Researcher: The target is a bacterial DUF1854 domain-containing protein, possibly just one domain of it. What site does our 72-residue minibinder face?

Target sequence: MHGMDERNREPEPLAALRLVEPQQVHFWHDDEGRFCAEIDGEVFTDVKPVRNFPVQARDRLISLLDAADEEIAILTTVHGLDPASRQALEAELEKRYFIPVIQAIHHIEGRFGITRWFVMTDRGERVFDVRERGDVRYYPGRRVVIRDADGNLYEIPDYDRLDWRSRLLLEEAT

Starting binder: MTEREILLYDVKVLYNIYIRKKLKEAPPDASDEELEEIIENATDDFIEAMAKFHGMTVEEMREVFKEAMKLP

Folding the sequences together gives this model.
Amino acid sequence: MHGMDERNREPEPLAALRLVEPQQVHFWHDDEGRFCAEIDGEVFTDVKPVRNFPVQARDRLISLLDAADEEIAILTTVHGLDPASRQALEAELEKRYFIPVIQAIHHIEGRFGITRWFVMTDRGERVFDVRERGDVRYYPGRRVVIRDADGNLYEIPDYDRLDWRSRLLLEEAT
Amino acid sequence: MTEREILLYDVKVLYNIYIRKKLKEAPPDASDEELEEIIENATDDFIEAMAKFHGMTVEEMREVFKEAMKLP
């Protein structure tokens, strides 16, 4: 059996990427709450969906990773998923990309460079510590992202939309 | 987003995923020169595959690829 070369019917990059269309997949959460996928009849448990463009093209090219963070497949688009699969995927993505949105700053207290923030968010009240000024970052569009001492992120989408008290506290802490 | 912008972002995302996979397959003791060769070969293979996938010539996809790599 010499010289037999099975021609690659699919170019190797496409085989390695395993692009899948919405019609090839089903998603659900099992009884333990794990996110699961069926891809072309093969079932995967404990799957991590990852956005590759969470801001601009959030609905395209969603990576599906296994528990070892290896790529199983890439979903080309969410458009065309059956409704139950769409709902399961969106719930899982919401859970994984959860960043509380600060709606008001009640109080900031601090000493020796560490500040403690008391805020109202879209997910309820939060109290967190910020270790240094560099953990409060300003971005284009009047966006602010705050990292707490535990590594959690909080967002102010537009600081001009904060009430005057919250805006003053933010300015003093930064 | 325009159809062109969607194409550029898709190419950038898929390339980054693909090249990451190829680099993980590299020998752990690969030299800088060996890694460069792996990247070059993988890039050429990727461009050829993307050209076929999108119904373009390789030359057309090379131009798309160059533009995509300029994205932030």

Modeller: The site includes a loop and helical stretch from target Pro11 to Leu19, along with Phe53, Leu61 and Ile74. These largely nonpolar surfaces come with the charges of target Glu12, Arg60, Glu70 and Glu71. The binder meets them with two helices. Structures here are computed, and every effect on binding comes from a calculated assessment of the interface rather than a measurement.

Researcher: What happens with Lys21→Arg and Lys52→Asp in the binder?

Modeller: Lys21, on helix 1, lies against target Ala16 and Glu71, while Lys52, on helix 2, touches target Pro11. This design ranks lower than the start, which remains the current lead. Arg21 hydrogen-bonds to the Ala16 backbone but leaves Glu71, as does binder Ile17, and Asp52 finds no lasting partner. The lost packing may outweigh the new bond.

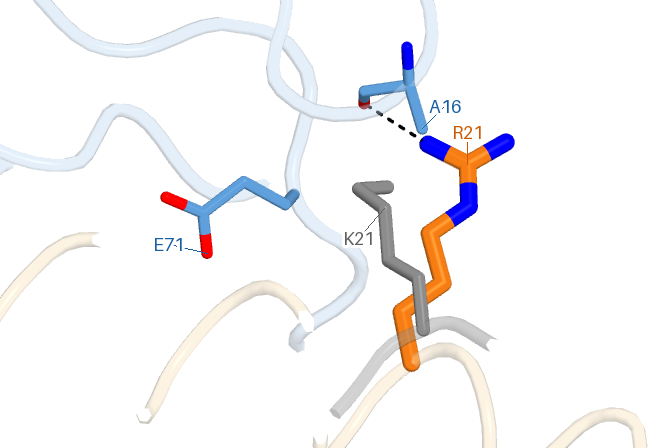
Lys21→Arg, with the old side chain in gray, the new one in orange, and target Ala16 and Glu71 in blue. Each close-up shows one of several predicted models, with close polar atoms joined by dashes; the text counts only contacts that most of the models share.

Researcher: How about Val13→Ile with Tyr18→Val?

Modeller: Both are on helix 1. Val13 nestles among target Asn52, Phe53 and Leu61. Tyr18 hydrogen-bonds to target Glu12 and covers Pro13, Ala16 and Leu17. The result is a far poorer predicted binder, with no reliable placement on the target. Valine lacks tyrosine's reach and hydroxyl, and isoleucine may crowd position 13, but either could be responsible.

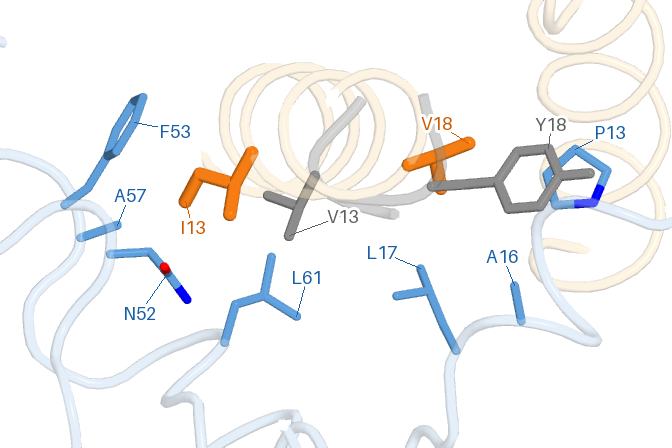
Tyr18→Val and Val13→Ile near target Pro13, Ala16, Leu17, Asn52, Phe53 and Leu61.

Researcher: And Asp45→Asn with Phe46→His, on helix 2?

Modeller: Asp45 rests on target Pro13, and Phe46 only grazes target Pro13 and Leu17. The modelled interaction gets much weaker, and the docking is too uncertain to read. Those modest contacts hardly explain it, though a more polar ring at 46 might disturb the binder's own core.

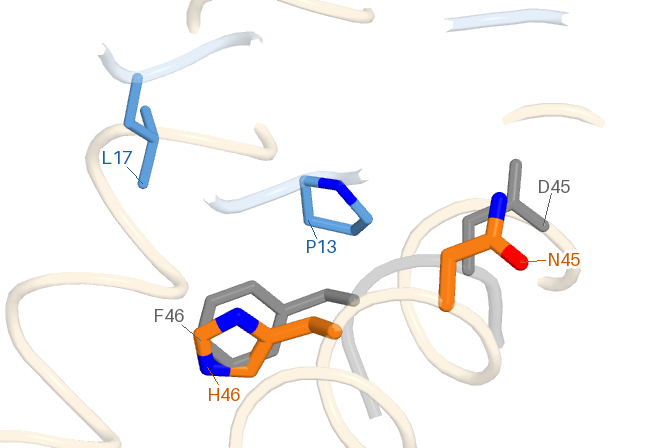
Asp45→Asn and Phe46→His beside target Pro13 and Leu17.

Researcher: What do Asp10→Glu and Lys52→Tyr do?

Modeller: Asp10, on helix 1, forms a salt bridge with target Arg60 and touches Leu61, while Lys52 meets target Pro11. This is a better predicted binder and becomes the current lead. Glu10 keeps the old contacts and reaches target Phe53, and Tyr52 spans target Pro11 and Leu14. An extra methylene and a broad ring plausibly bury more nonpolar surface, though their contributions cannot be separated.

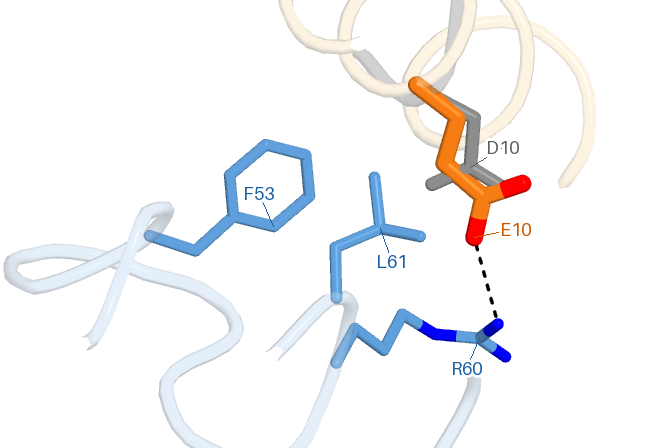
Asp10→Glu with target Phe53, Arg60 and Leu61.

Researcher: From there, what about Glu10→Leu and Met50→Gln?

Modeller: Glu10 touches target Phe53 and Leu61 and pairs with Arg60. Met50, on helix 2, just brushes target Leu14. The design ranks far below the current lead and has no dependable bound arrangement. Leucine cannot form a salt bridge, and glutamine may bring unwelcome polarity between the binder's helices.

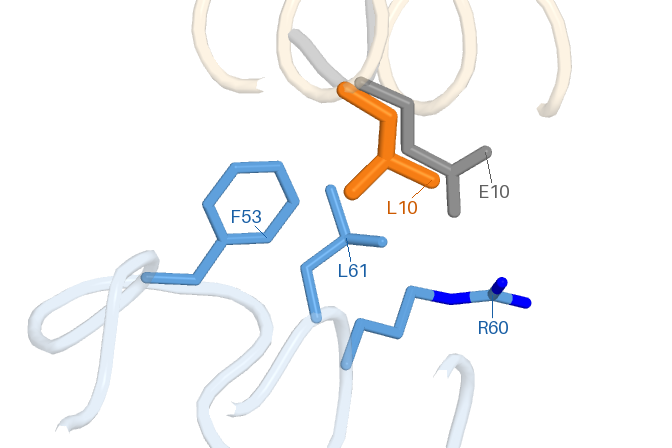
Glu10→Leu, overlaid on the earlier design's pose, with target Phe53, Arg60 and Leu61.

Researcher: And Glu10→Ile together with Ile17→Thr?

Modeller: Glu10 starts with the same partners, and Ile17, on helix 1, fits against target Leu17, Glu71 and Ile74. Here the modelled interaction is much weaker. Ile10 retains only target Leu61, and Thr17 only target Leu17. Losing a charge pair while shrinking a hydrophobic side chain is the likely cost.

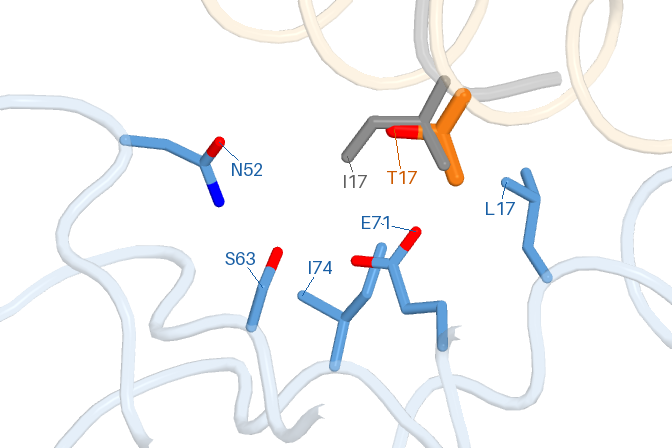
Ile17→Thr among target Leu17, Asn52, Ser63, Glu71 and Ile74.

Researcher: What comes of Pro28→Asp and Phe53→Arg?

Modeller: Pro28 sits in a binder loop with no persistent target contact, and the binder's Phe53, on helix 2, leans on target Leu14 and Leu19. The design ranks higher, so both substitutions join the current lead. Asp28 also lacks a partner, Arg53 touches the same leucines, and binder Glu10 slips off target Phe53. The contacts do not explain the gain. Arginine's aliphatic stem may preserve packing while its charged tip favors water, but the loop substitution could matter too.

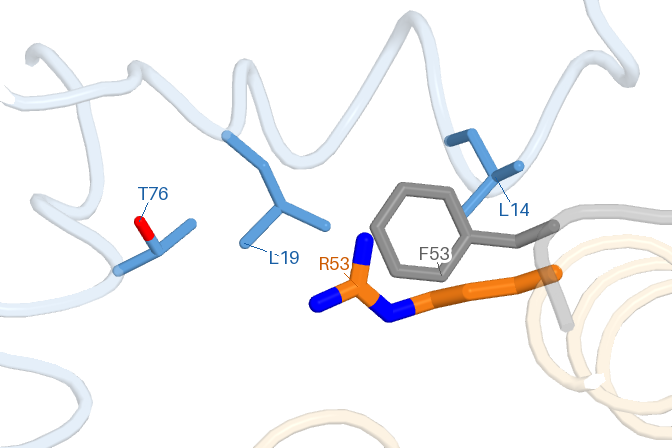
Binder Phe53→Arg beside target Leu14, Leu19 and Thr76.

Researcher: How does Glu10→Asp fare with Met50→Trp?

Modeller: In the current lead, Glu10 steadily touches only target Leu61, and Met50 skims target Leu14. This pair makes a much poorer predicted binder. Asp10 does bridge to target Arg60, and Trp50 reaches target Leu14, Leu17 and Leu19. However, binder Met1, Tyr9 and Tyr52 lose target Gln56, Pro54 and Leu14, respectively. The bulky indole may gain its contacts by displacing others.

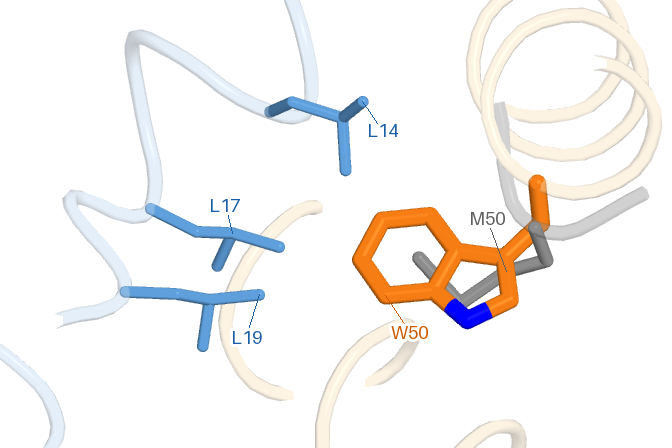
Met50→Trp with target Leu14, Leu17 and Leu19.

Researcher: What about Val13→Ala and Lys22→Ala?

Modeller: Val13 contacts target Asn52, Phe53 and Leu61, and Lys22, on helix 1, forms a salt bridge with target Glu12. The design ranks far lower. Ala13 reaches only Asn52, Ala22 has no partner, and binder Tyr9 and Tyr18 lose some packing. A methyl group seems too small for the hydrophobic patch, and it cannot replace a charge.

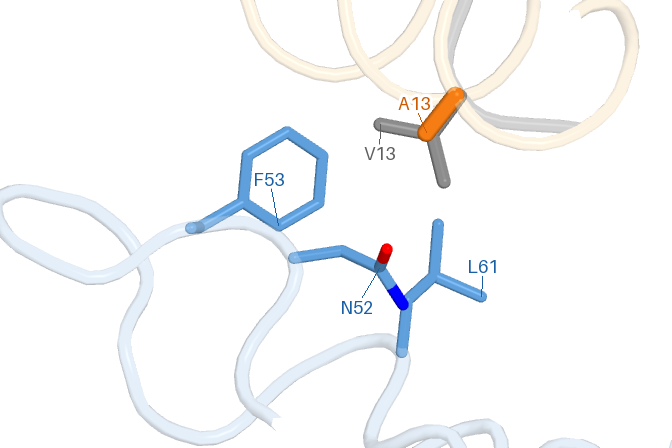
Val13→Ala facing target Asn52, Phe53 and Leu61.

Researcher: And the binder substitutions Leu14→Ile and Ile17→Leu?

Modeller: Binder Leu14, on helix 1, touches target Leu17, Leu19 and Leu61, while Ile17 meets target Leu17, Glu71 and Ile74. The modelled interaction weakens sharply. Position 14 keeps only Leu61, position 17 keeps only Ile74, and binder Tyr18 leaves target Ala16. Leucine and isoleucine are isomers, so this suggests that the location of the branch matters even at constant size.

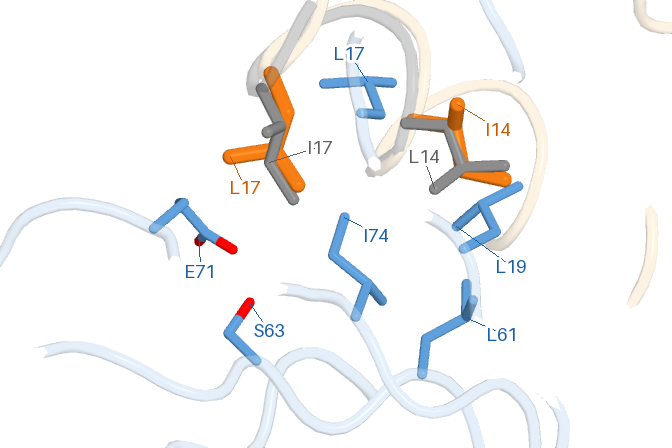
Binder Ile17→Leu and Leu14→Ile with target Leu17, Leu19, Leu61, Glu71 and Ile74.

Researcher: What follows from Lys24→Glu and Ala49→Phe?

Modeller: Lys24, on helix 1, pairs with target Glu70, and Ala49, on helix 2, sits against target Pro11 and Pro13. It is a far poorer predicted binder. Glu24 loses the salt bridge, and Phe49 lies on target Leu14 and Leu19 instead of the prolines. Some packing appears elsewhere, but binder Tyr18 loses its hydrogen bond to target Glu12. Charge repulsion and rearrangement around the large ring are both plausible causes.

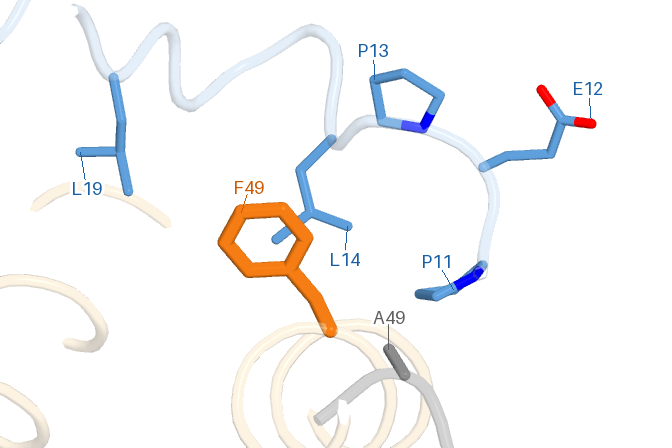
Ala49→Phe near target Pro11, Glu12, Pro13, Leu14 and Leu19.

Researcher: How about Ala49→Met with Arg53→His?

Modeller: Ala49 starts on those same prolines, and Arg53 lies along target Leu14 and Leu19. This design ranks much lower. Met49 trades Pro11 for target Leu14, His53 no longer reaches Leu19, and binder Tyr18 parts from target Glu12 and Pro13, although binder Lys21 gains a backbone hydrogen bond to target Ala16. Both larger residues at 49 accompany a disturbed Tyr18, hinting that alanine allows a close approach.

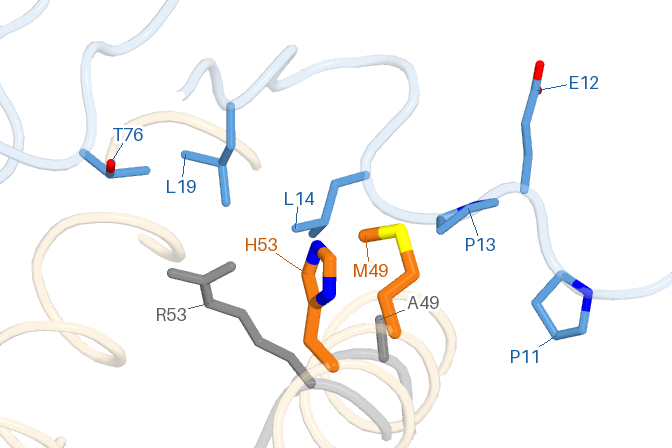
Ala49→Met and Arg53→His with target Pro11, Glu12, Pro13, Leu14 and Leu19.

Researcher: And Val13→Arg with Arg53→Met?

Modeller: Val13 occupies the patch of target Asn52, Phe53 and Leu61, and Arg53 covers target Leu14 and Leu19. The modelled interaction becomes far weaker. Met53 keeps both leucines, whereas Arg13 hydrogen-bonds to Asn52 but gives up Phe53 and Leu61. Binder Glu10 regains its bridge to target Arg60. A long, charged residue probably suits position 13 poorly, though its effect is not isolated.

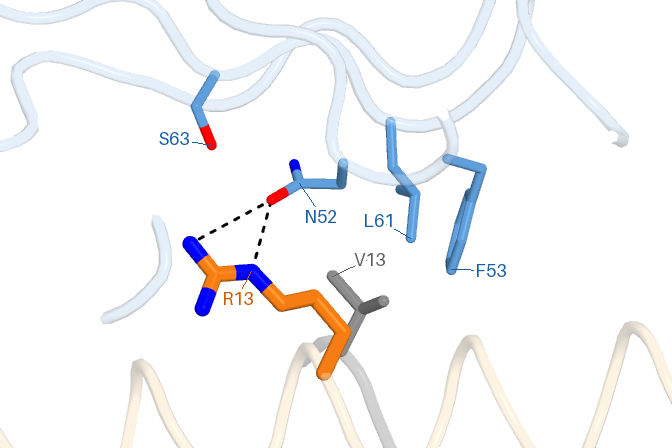
Val13→Arg among target Asn52, Phe53, Leu61 and Ser63.

Researcher: What do Tyr9→Met and Phe46→Ser give?

Modeller: Tyr9, on helix 1, rests against target Phe53 and Pro54, while Phe46 lightly touches target Pro13 and Leu17. They give a much poorer predicted binder. Met9 holds only Phe53 and Ser46 merely grazes Pro13, although binder Glu10 again pairs with target Arg60. Removing the rings may cost both interface coverage and internal support.

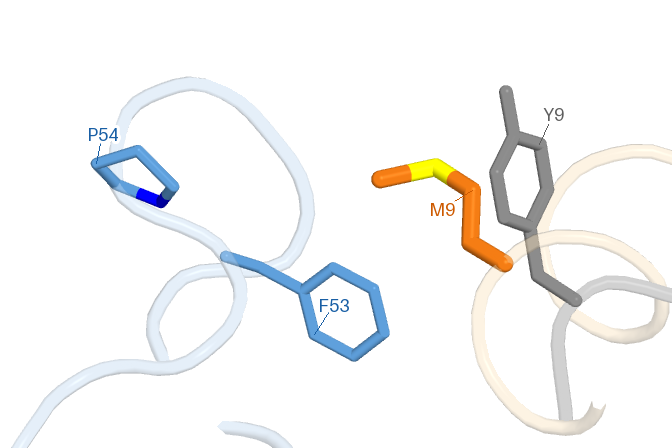
Tyr9→Met beside target Phe53 and Pro54.

Researcher: What about Lys24→Arg and Met50→Arg?

Modeller: Lys24 bridges to target Glu70, and Met50 is at the fringe of target Leu14. The design ranks far lower. Arg24 preserves the bridge, and Arg50 only brushes target Leu19. Despite new contacts elsewhere, binder Tyr18 loses target Glu12 and Pro13. A charge at 50 may unsettle the neighboring hydrophobic packing, but Arg24 cannot be ruled out.

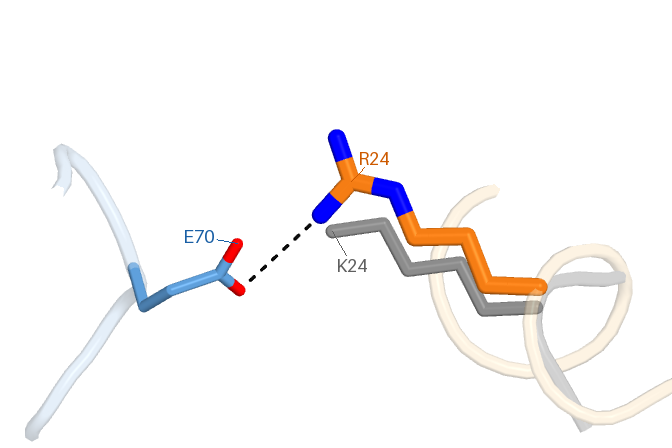
Lys24→Arg and target Glu70, with the old binder overlaid on the new pose.

Researcher: How do Glu10→Phe and Val13→Thr compare with the current lead?

Modeller: Both original residues touch target Leu61, and Val13 also meets target Asn52 and Phe53. The modelled interaction is much weaker with this pair. Phe10 stays on Leu61, Thr13 keeps only Asn52, and binder Tyr9 leaves target Pro54. Threonine resembles valine in shape but swaps a methyl for a hydroxyl, which likely suits this nonpolar patch less well. Phe10 may contribute too.

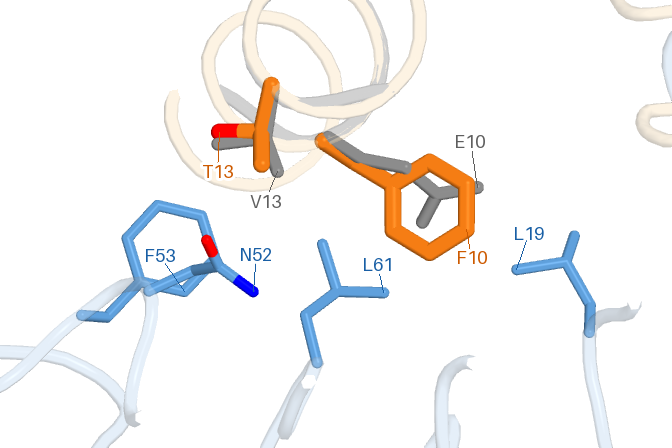
Val13→Thr and Glu10→Phe near target Leu19, Asn52, Phe53 and Leu61, with the old binder overlaid on the new pose.

Researcher: And Tyr18→Glu with Arg20→Lys?

Modeller: Tyr18 hydrogen-bonds to target Glu12 and lies across Pro13, Ala16 and Leu17. Arg20, also on helix 1, pairs with target Glu71. This is a far poorer predicted binder, and it shifts on the target. Glu18 hydrogen-bonds to the backbone of target Ala15 and Ala16 and touches Leu14 and Leu17, but Lys20 has no stable partner and binder Lys22 loses its bridge to Glu12. The new contacts apparently cannot replace the ring and the original charge pairs.

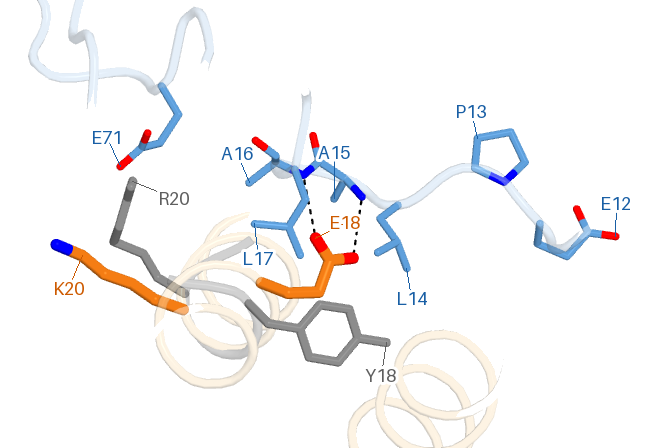
Tyr18→Glu and Arg20→Lys with target Glu12 through Leu17 and Glu71.

Researcher: Which design is best overall?

Modeller: The one carrying Asp10→Glu, Pro28→Asp, Lys52→Tyr and Phe53→Arg. It ranks far higher than the start, and its interface is predicted with confidence.

Final binder: MTEREILLYEVKVLYNIYIRKKLKEAPDDASDEELEEIIENATDDFIEAMAYRHGMTVEEMREVFKEAMKLP

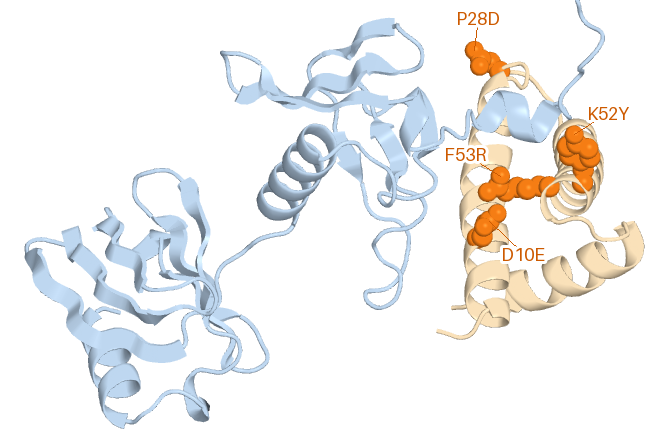
The whole final complex, with the target in pale blue, the binder in pale orange, and side chains that differ from the start as orange spheres.

Researcher: What does this target want from a binder?

Modeller: Substitutions come in pairs here, so individual preferences are inferences. On binder helix 1, the predictions favor a closely fitted hydrophobic face of Val13, Leu14 and Ile17, flanked by the rings of Tyr9 and Tyr18, the latter hydrogen-bonding to target Glu12. They favor glutamate at 10, although a bridge to target Arg60 is not enough by itself, and positive residues at 20, 22 and 24 opposite target Glu71, Glu12 and Glu70.

On helix 2, they favor a small Ala49 against the target's prolines, with Tyr52 and Arg53 covering the surface around target Leu14. Binder Phe46 and Met50 seem worth keeping despite their light contact. The things to avoid are polarity or a change of size at 13, altered branching at 14 and 17, loss of the ring at 9, 18 or 46, extra bulk at 49, and bulky or polar replacements at 50.